Substitutions in a nanobody designed against density-regulated protein

The target is density-regulated protein from Bilateria, possibly a single domain of it.

Target sequence: FFSFIGGRGQIKQKKKTVPQKVTIAKIPRAKKKYVTRVCGLATFDIELKEAQRFFAQKFSCGASVTAEDEIIIQGDFTDDIIDVIQEKWPEVDDDSIDDLGEVKK

Starting nanobody, numbered sequentially: QVQLVESGGGLVQPGGSLRLSCVDSRSLISVLPPNWYRQAPGKERELVAALDRGGNTGYADSVKGRFTISRDNAKNTVYLQMRDLKPEDTAVYYCNLERRYRGRESPWGQGTQVTVSS

The predicted pose of the binder on its target:
């Protein structure tokens, strides 16, 4: 992700204060109703609106982008979504993605 | 969890045809490359047909020209069309979806028995 070229050949080694990491969580909404939360795709420079459309199409469900590197997908897809992400974005490897399980929010 | 259910097997005479089906209850067939395997008694499970990530098909030499893998994403179903069946095709047939990275095992389904009687 380049925003600008500096005089010193722009440093590709800008210190990263946020590691490249994707997290997956299942969040209860109501009795036996869940959403799947995907955070961190932007740390891989993945455009969130593209990801949202992709998930909505692949899971045939509602998906929305929040303002904070977060996509909410209607339904419980935590068993499948890691495989789906890694097929679309191979740069997200097993060391870079974690399933946090069910979380309360 | 991914759950794949194979069906369409049966008893058939040599030279006959069968079409196997594999239904994915979690609808991942449109995302992950599907494969067909078979396991004959006393033998190891072997890959017989695959769709790769580019949509190309591949086949074991022993079935090439006789078997065709295909996918219907609207029905969440993968097919194996088998023609000119031979006694050596007798086996339990399984489908699976190829994962890119995951070390966690996906359990095999029950499979579907194909028996080609002489």

All structures and effects on binding described here are computed rather than measured.

The first variant, Leu32Met+Pro33Ile+Tyr101Arg, is predicted to be an impaired binder relative to its parent, the best design so far and here the starting sequence. The substitutions fall in CDR1 and CDR3. Neither design adopts a reliable bound pose, so contacts cannot explain the decline.

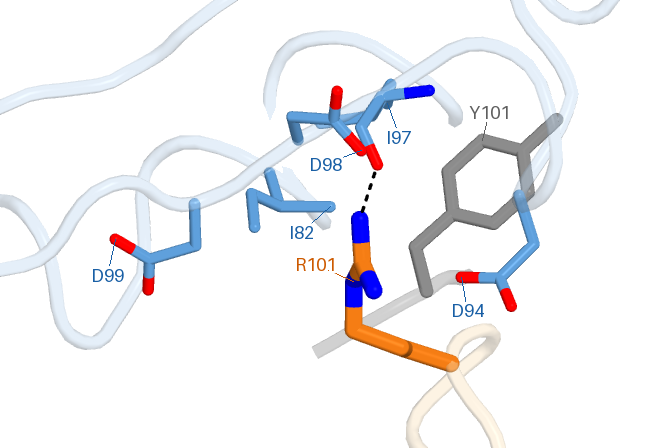
Tyr101Arg near target Ile82, Asp94 and Ile97, with the parent laid onto the variant's pose; the old side chain is gray, the new one orange and the target's residues blue. The close-ups each come from a single predicted structure, whose polar contacts are dashed; only those that persist from model to model count as bonds in the text.

After Ser30Arg+Pro33Thr+Arg53Lys, the nanobody is expected to hold the target more loosely than the parent does. These changes add positive charge to CDR1, remove a rigid proline and exchange basic residues in CDR2. The binding position remains uncertain, and no single substitution can be blamed.

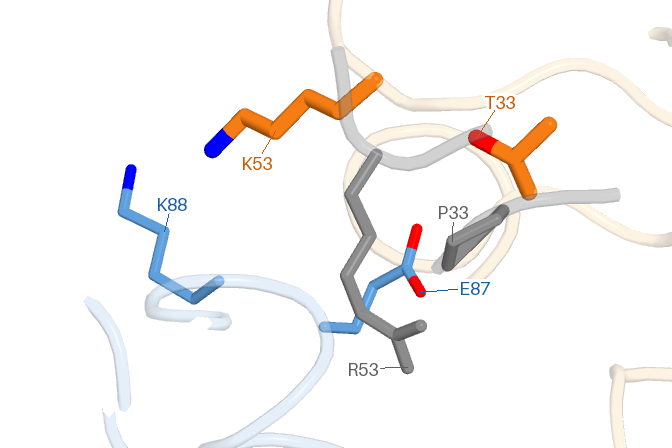
Arg53Lys and Pro33Thr near target Glu87 and Lys88, with the parent laid onto the variant's pose.

Arg102Lys is computed to be affinity-neutral. The exchange preserves a positive charge in CDR3, and the lysine forms no persistent contact with the target. The starting sequence remains the parent.

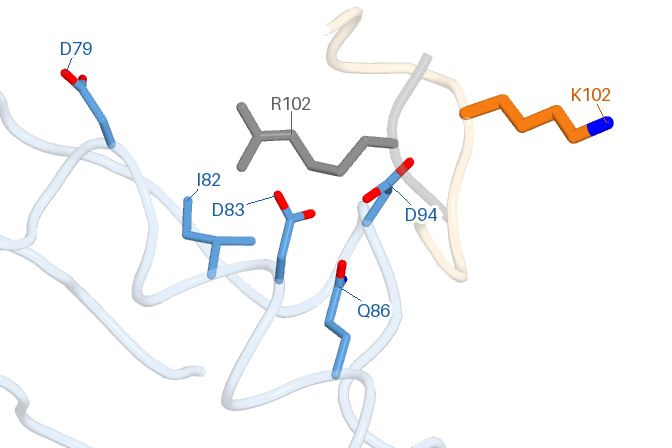
Arg102Lys with target Asp79, Asp83, Gln86 and Asp94.

Ser30Tyr, compared with the parent, is predicted to reduce affinity. A bulky aromatic ring replaces a small polar side chain in CDR1, but without a dependable pose for either design the cause is unresolved.

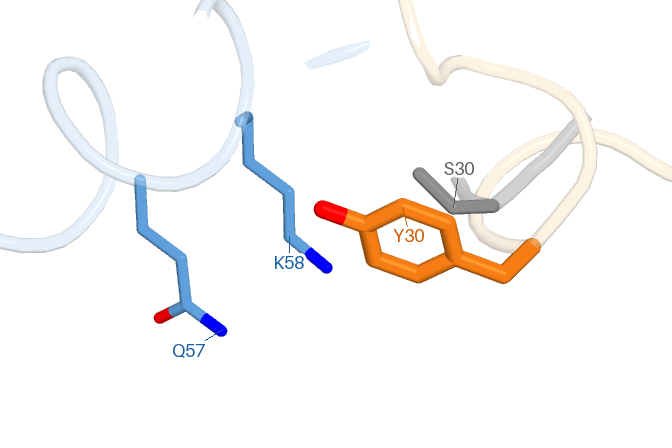
Ser30Tyr beside target Gln57 and Lys58.

For Ser30Asp+Val31Ile+Arg53Lys, the computed verdict is an improved binder, and it becomes the parent. A defined interface now appears. In CDR1, Asp30 forms a salt bridge with target Lys58, while Ile31 rests against Phe54, Lys58 and Val84. In CDR2, Lys53 lies along target Glu87, pairing with its charge and hydrogen-bonding to its backbone. Complementary charges around a hydrophobic contact plausibly settle the pose, although the individual contributions are not separated. Lys58 may also explain why aspartate suits position 30 better than the earlier arginine or tyrosine.

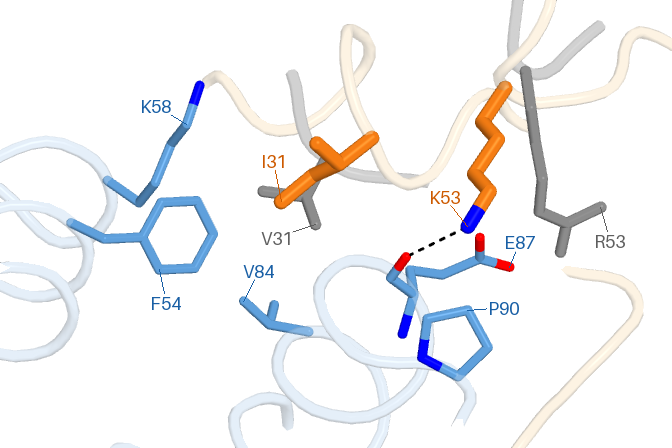
Val31Ile and Arg53Lys with target Phe54, Lys58, Val84 and Glu87.

With Pro34Ile+Arg102Lys+Ser106Asn, the modelled grip is tighter than the parent's, and all three substitutions are carried forward. Positions 34 and 106 have no lasting target contact before or after. Arg102 had a salt bridge to target Asp98, packing on Asp94 and hydrogen bonds to the backbone of Asp94 and Ile97; Lys102 has only a main-chain hydrogen bond to Asp94.

Elsewhere, binder Gln1 and Val2 engage target Asp79, and Arg26 bonds to the backbone of Asp76. Binder Leu32 leaves Val84, while Lys53 and Tyr101 lose hydrogen bonds to the backbone of Glu87 and Ile97, respectively. The gain may reflect a reseating toward the target's acidic loop, but no substitution can be credited alone.

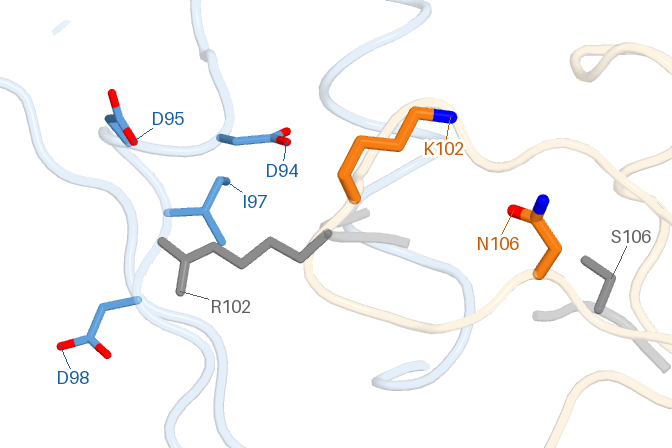
Arg102Lys and Ser106Asn with target Asp94, Ile97 and Asp98.

Ser27Leu+Arg100Tyr+Tyr101Pro is predicted to be strongly affinity-reducing, and the pose becomes uncertain. In the parent, the main chain of Ser27 bonds to target Lys58, and Arg100 hydrogen-bonds with Asp83 and Gln86. Tyr101 packs against Ile82, Gln86, Asp94 and Ile97, while its main chain bonds to Asp83 and Gln86. Proline lacks both the aromatic ring and an amide hydrogen, so it probably fits poorly here.

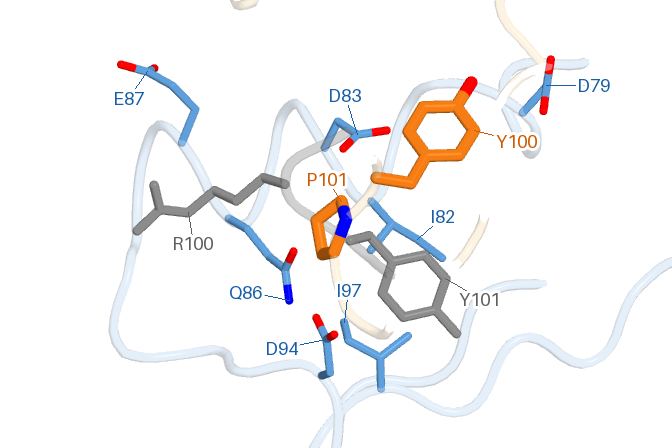
Tyr101Pro and Arg100Tyr near target Ile82, Asp83, Gln86 and Ile97, with the variant laid onto the parent's pose.

Leu28Phe+Tyr101Met+Arg104Val is expected to lower affinity sharply, leaving no reliable pose. Binder Leu28 had rested on target Asp80, and Arg104 had formed salt bridges with Asp79 and Asp99 and a hydrogen bond to the Thr78 backbone. Valine can supply neither polar interaction, and the Tyr101 ring is removed at the same time.

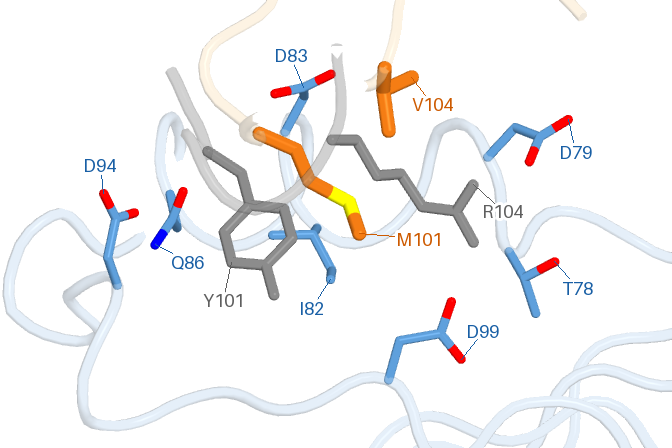
Tyr101Met and Arg104Val with target Thr78, Asp79, Ile82 and Asp99.

Tyr101Leu yields a severely impaired binder in the predictions, again without a settled pose. This variant isolates position 101. Leucine is hydrophobic and can make the same main-chain bonds, so the loss suggests that the surface around target Ile82 and Ile97 needs the reach and flat shape of the tyrosine.

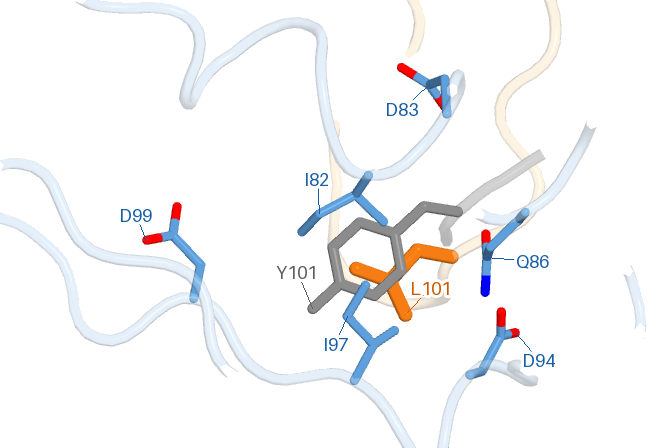
Tyr101Leu with target Ile82, Gln86, Asp94 and Ile97.

After Ile31Ala+Leu32Met+Lys53Arg, the nanobody is predicted to bind far more loosely, and its placement is no longer clear. In the parent, Ile31 packs against target Val84 and Glu87, Leu32 lies on Asp83, and Lys53 pairs with Glu87, all along one helix. Alanine gives up most of the packing surface at position 31, though the two conservative exchanges may also contribute.

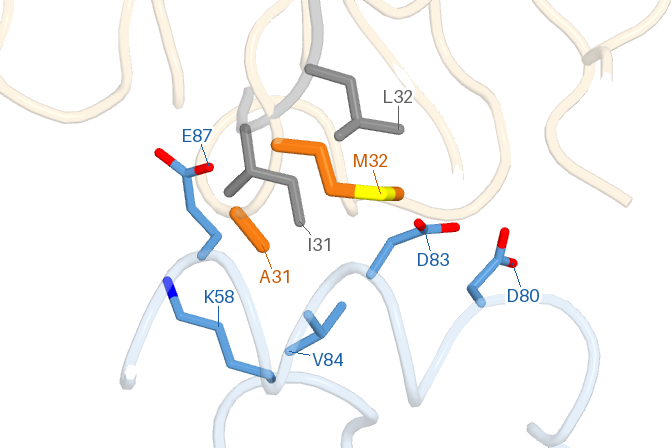
Ile31Ala and Leu32Met with target Asp83, Val84 and Glu87.

Arg100Gln is computed to be affinity-reducing. Glutamine retains the main-chain bond to target Asp83 and the packing on Gln86, but loses arginine's hydrogen bond to the Gln86 backbone. Neighbouring binder Tyr101 also stops packing on Gln86. The longer, charged arginine probably reaches the backbone at the end of this helix more readily.

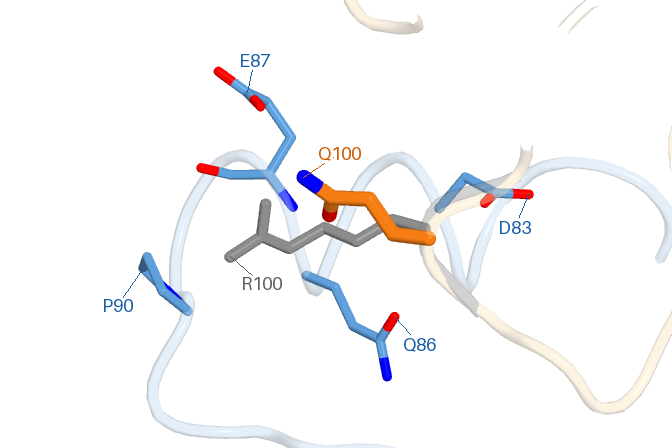
Arg100Gln with target Asp83, Gln86, Glu87 and Pro90.

Leu28His+Arg100Thr+Tyr101Thr, compared with the parent, is predicted to weaken binding greatly, with no convincing pose. Histidine replaces the leucine on target Asp80, and short threonines replace the long CDR3 side chains around Gln86. The result agrees with the losses from changing position 100 or 101 alone and says little about His28.

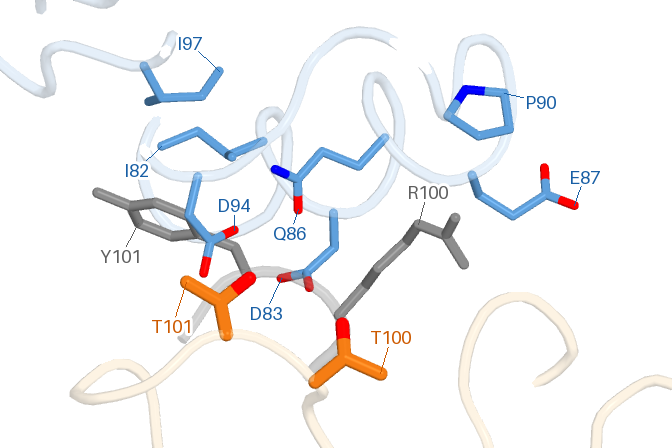
Tyr101Thr and Arg100Thr near target Ile82, Asp83 and Gln86, with the variant laid onto the parent's pose.

Gly54Tyr gives an equivalent binder by prediction and is not retained. Neither residue at this CDR2 position contacts the target consistently, so the added ring apparently has nothing to engage.

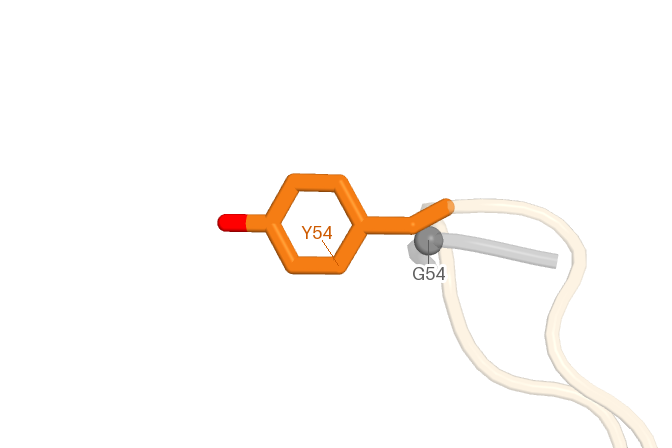
Gly54Tyr, with no target residue close enough to be drawn.

With Arg26Lys+Leu32Arg+Arg99Asn, the expected hold is much weaker than the parent's and the pose is undefined. Binder Arg26 had bonded to the backbone of target Asp76, packed on Phe77 and formed a salt bridge with Asp80. Arg99 had paired with Asp79 and Asp83, and Leu32 had rested on Asp83. Lysine keeps the charge but lacks arginine's flat, hydrogen-bonding head, and asparagine is short and neutral. Either could weaken attachment to this acidic patch, as could the loss of leucine packing.

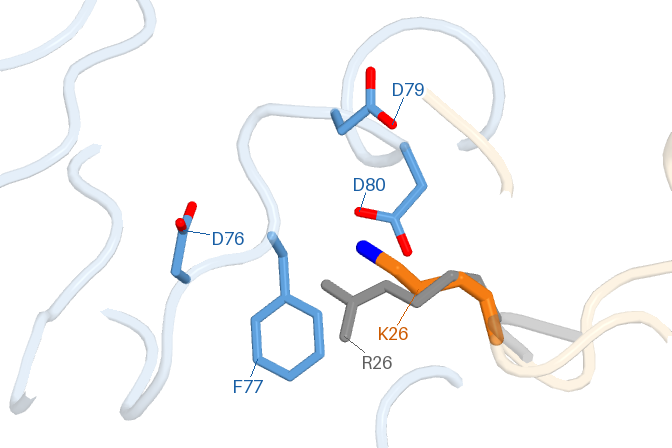
Arg26Lys near target Asp76, Phe77 and Asp80, with the variant laid onto the parent's pose.

Arg104Phe is modelled as strongly affinity-reducing, and this change alone unsettles the pose. Phenylalanine offers bulk but cannot replace the salt bridges to target Asp79 and Asp99 or the bond to the Thr78 backbone. The position therefore appears to need charge and hydrogen-bond donors, consistent with the earlier valine variant.

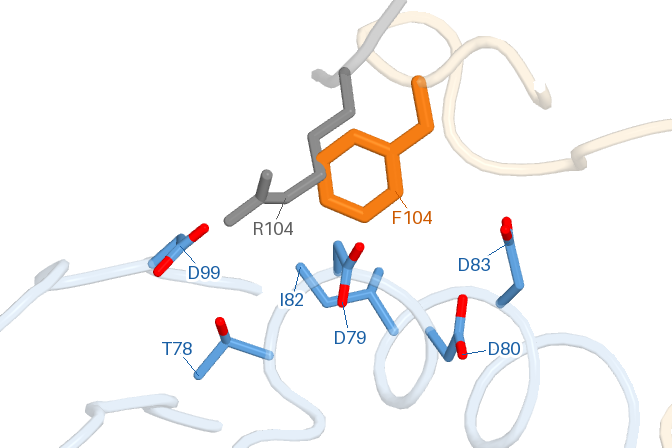
Arg104Phe with target Thr78, Asp79 and Asp99.

Arg26Ser+Leu28Pro+Arg99Ser is predicted to reduce affinity substantially, and no dependable pose remains. The serines remove the charges paired with target Asp79, Asp80 and Asp83, while proline replaces the leucine on Asp80 and constrains CDR1. Lost charge pairing is a likely cause, although Arg26 and Arg99 are again changed together.

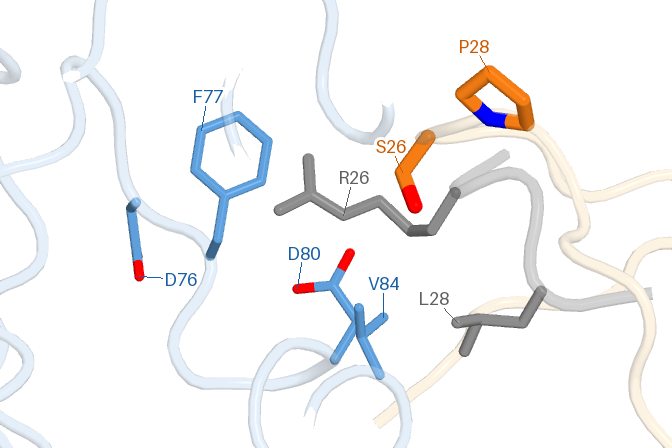
Arg26Ser and Leu28Pro near target Asp76, Phe77 and Asp80, with the variant laid onto the parent's pose.

For Lys53Ser+Arg100Leu+Tyr101Ser, the computed verdict is a greatly impaired binder, although a pose survives. Ser53 loses the salt bridge to target Glu87. Leu100 keeps the main-chain bond to Asp83 and packs on Gln86 and Glu87, but makes no bond to the Gln86 backbone. Ser101 touches Ile82 and hydrogen-bonds to Asp83, yet gives up Gln86, Asp94 and Ile97. Binder Arg104 also stops packing on Asp79. The new contacts seemingly cannot offset the lost ring and charges.

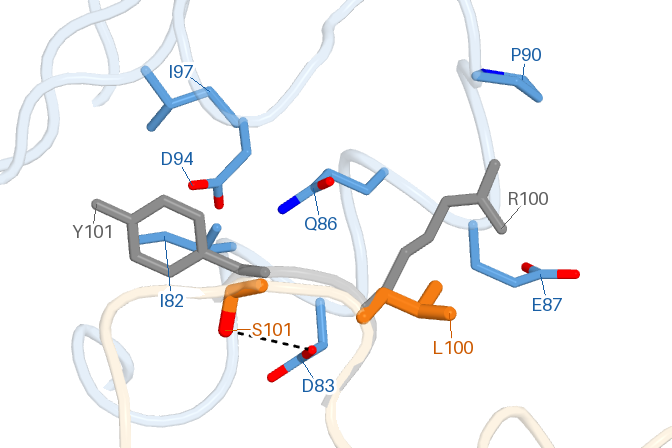
Tyr101Ser and Arg100Leu with target Ile82, Asp83, Gln86 and Glu87.

After Glu105Pro, the nanobody is predicted to hold the target more tightly than the parent does, and the substitution is kept. Neither residue makes a steady target contact, so the effect appears indirect. Binder Ile31 gains packing on target Asp83, and Arg100 shifts its hydrogen bond from the backbone of Gln86 to that of Pro90. The main-chain bonds from Arg100 and Tyr101 to Asp83 are lost. Proline may stiffen CDR3, and removing a negative charge may ease the approach to an acidic surface.

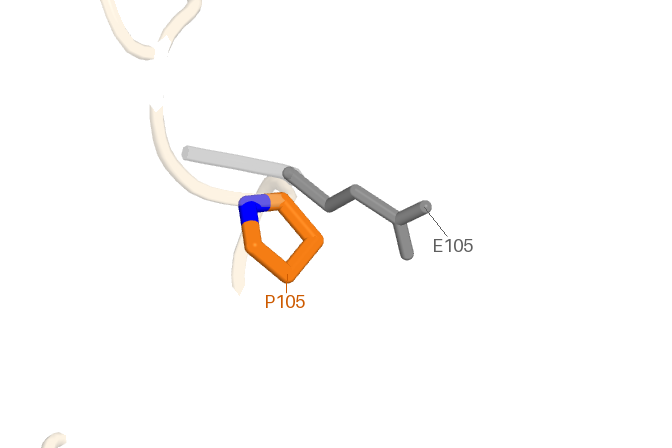
Glu105Pro, with no target residue close enough to be drawn.

The best design overall is thus Ser30Asp+Val31Ile+Pro34Ile+Arg53Lys+Arg102Lys+Glu105Pro+Ser106Asn. It is predicted to bind far better than the starting nanobody, through a confidently modelled interface.

Final sequence: QVQLVESGGGLVQPGGSLRLSCVDSRSLIDILPINWYRQAPGKERELVAALDKGGNTGYADSVKGRFTISRDNAKNTVYLQMRDLKPEDTAVYYCNLERRYKGRPNPWGQGTQVTVSS

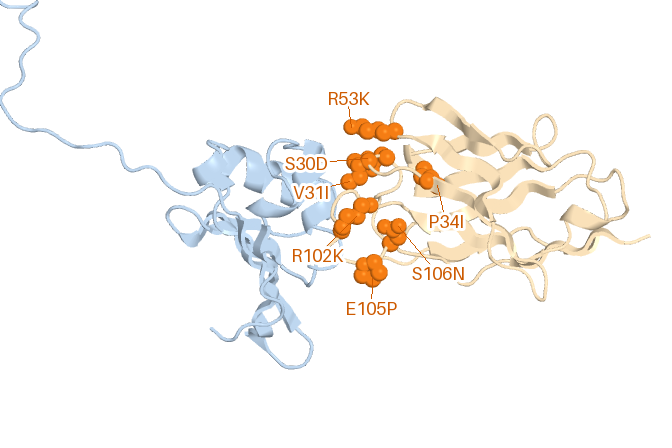
The final complex, with the target pale blue, the binder pale orange and side chains that differ from the start shown as orange spheres.

The predictions favor a binder that meets the target's acidic loop and adjoining helix with long basic side chains: Arg26 at Asp80, Arg99 at Asp79 and Asp83, Arg104 at Asp79 and Asp99, and Lys53 at Glu87. They also favor tyrosine at position 101 against Ile82, Asp94 and Ile97, with Arg100 reaching the target backbone near Gln86 and Pro90. In CDR1, the preferred arrangement pairs Asp30 with target Lys58 and lays Ile31, Leu32 and Leu28 on the surface from Asp80 to Glu87. Proline is preferred to glutamate at position 105.

Single substitutions support the choices at positions 100, 101, 104 and 105 directly, whereas the others rest mainly on contacts and combined changes. The predictions argue against neutralizing the interface arginines, replacing Tyr101 with a smaller or aliphatic residue, or placing tyrosine at position 30, and they show no benefit from an aromatic ring at position 54.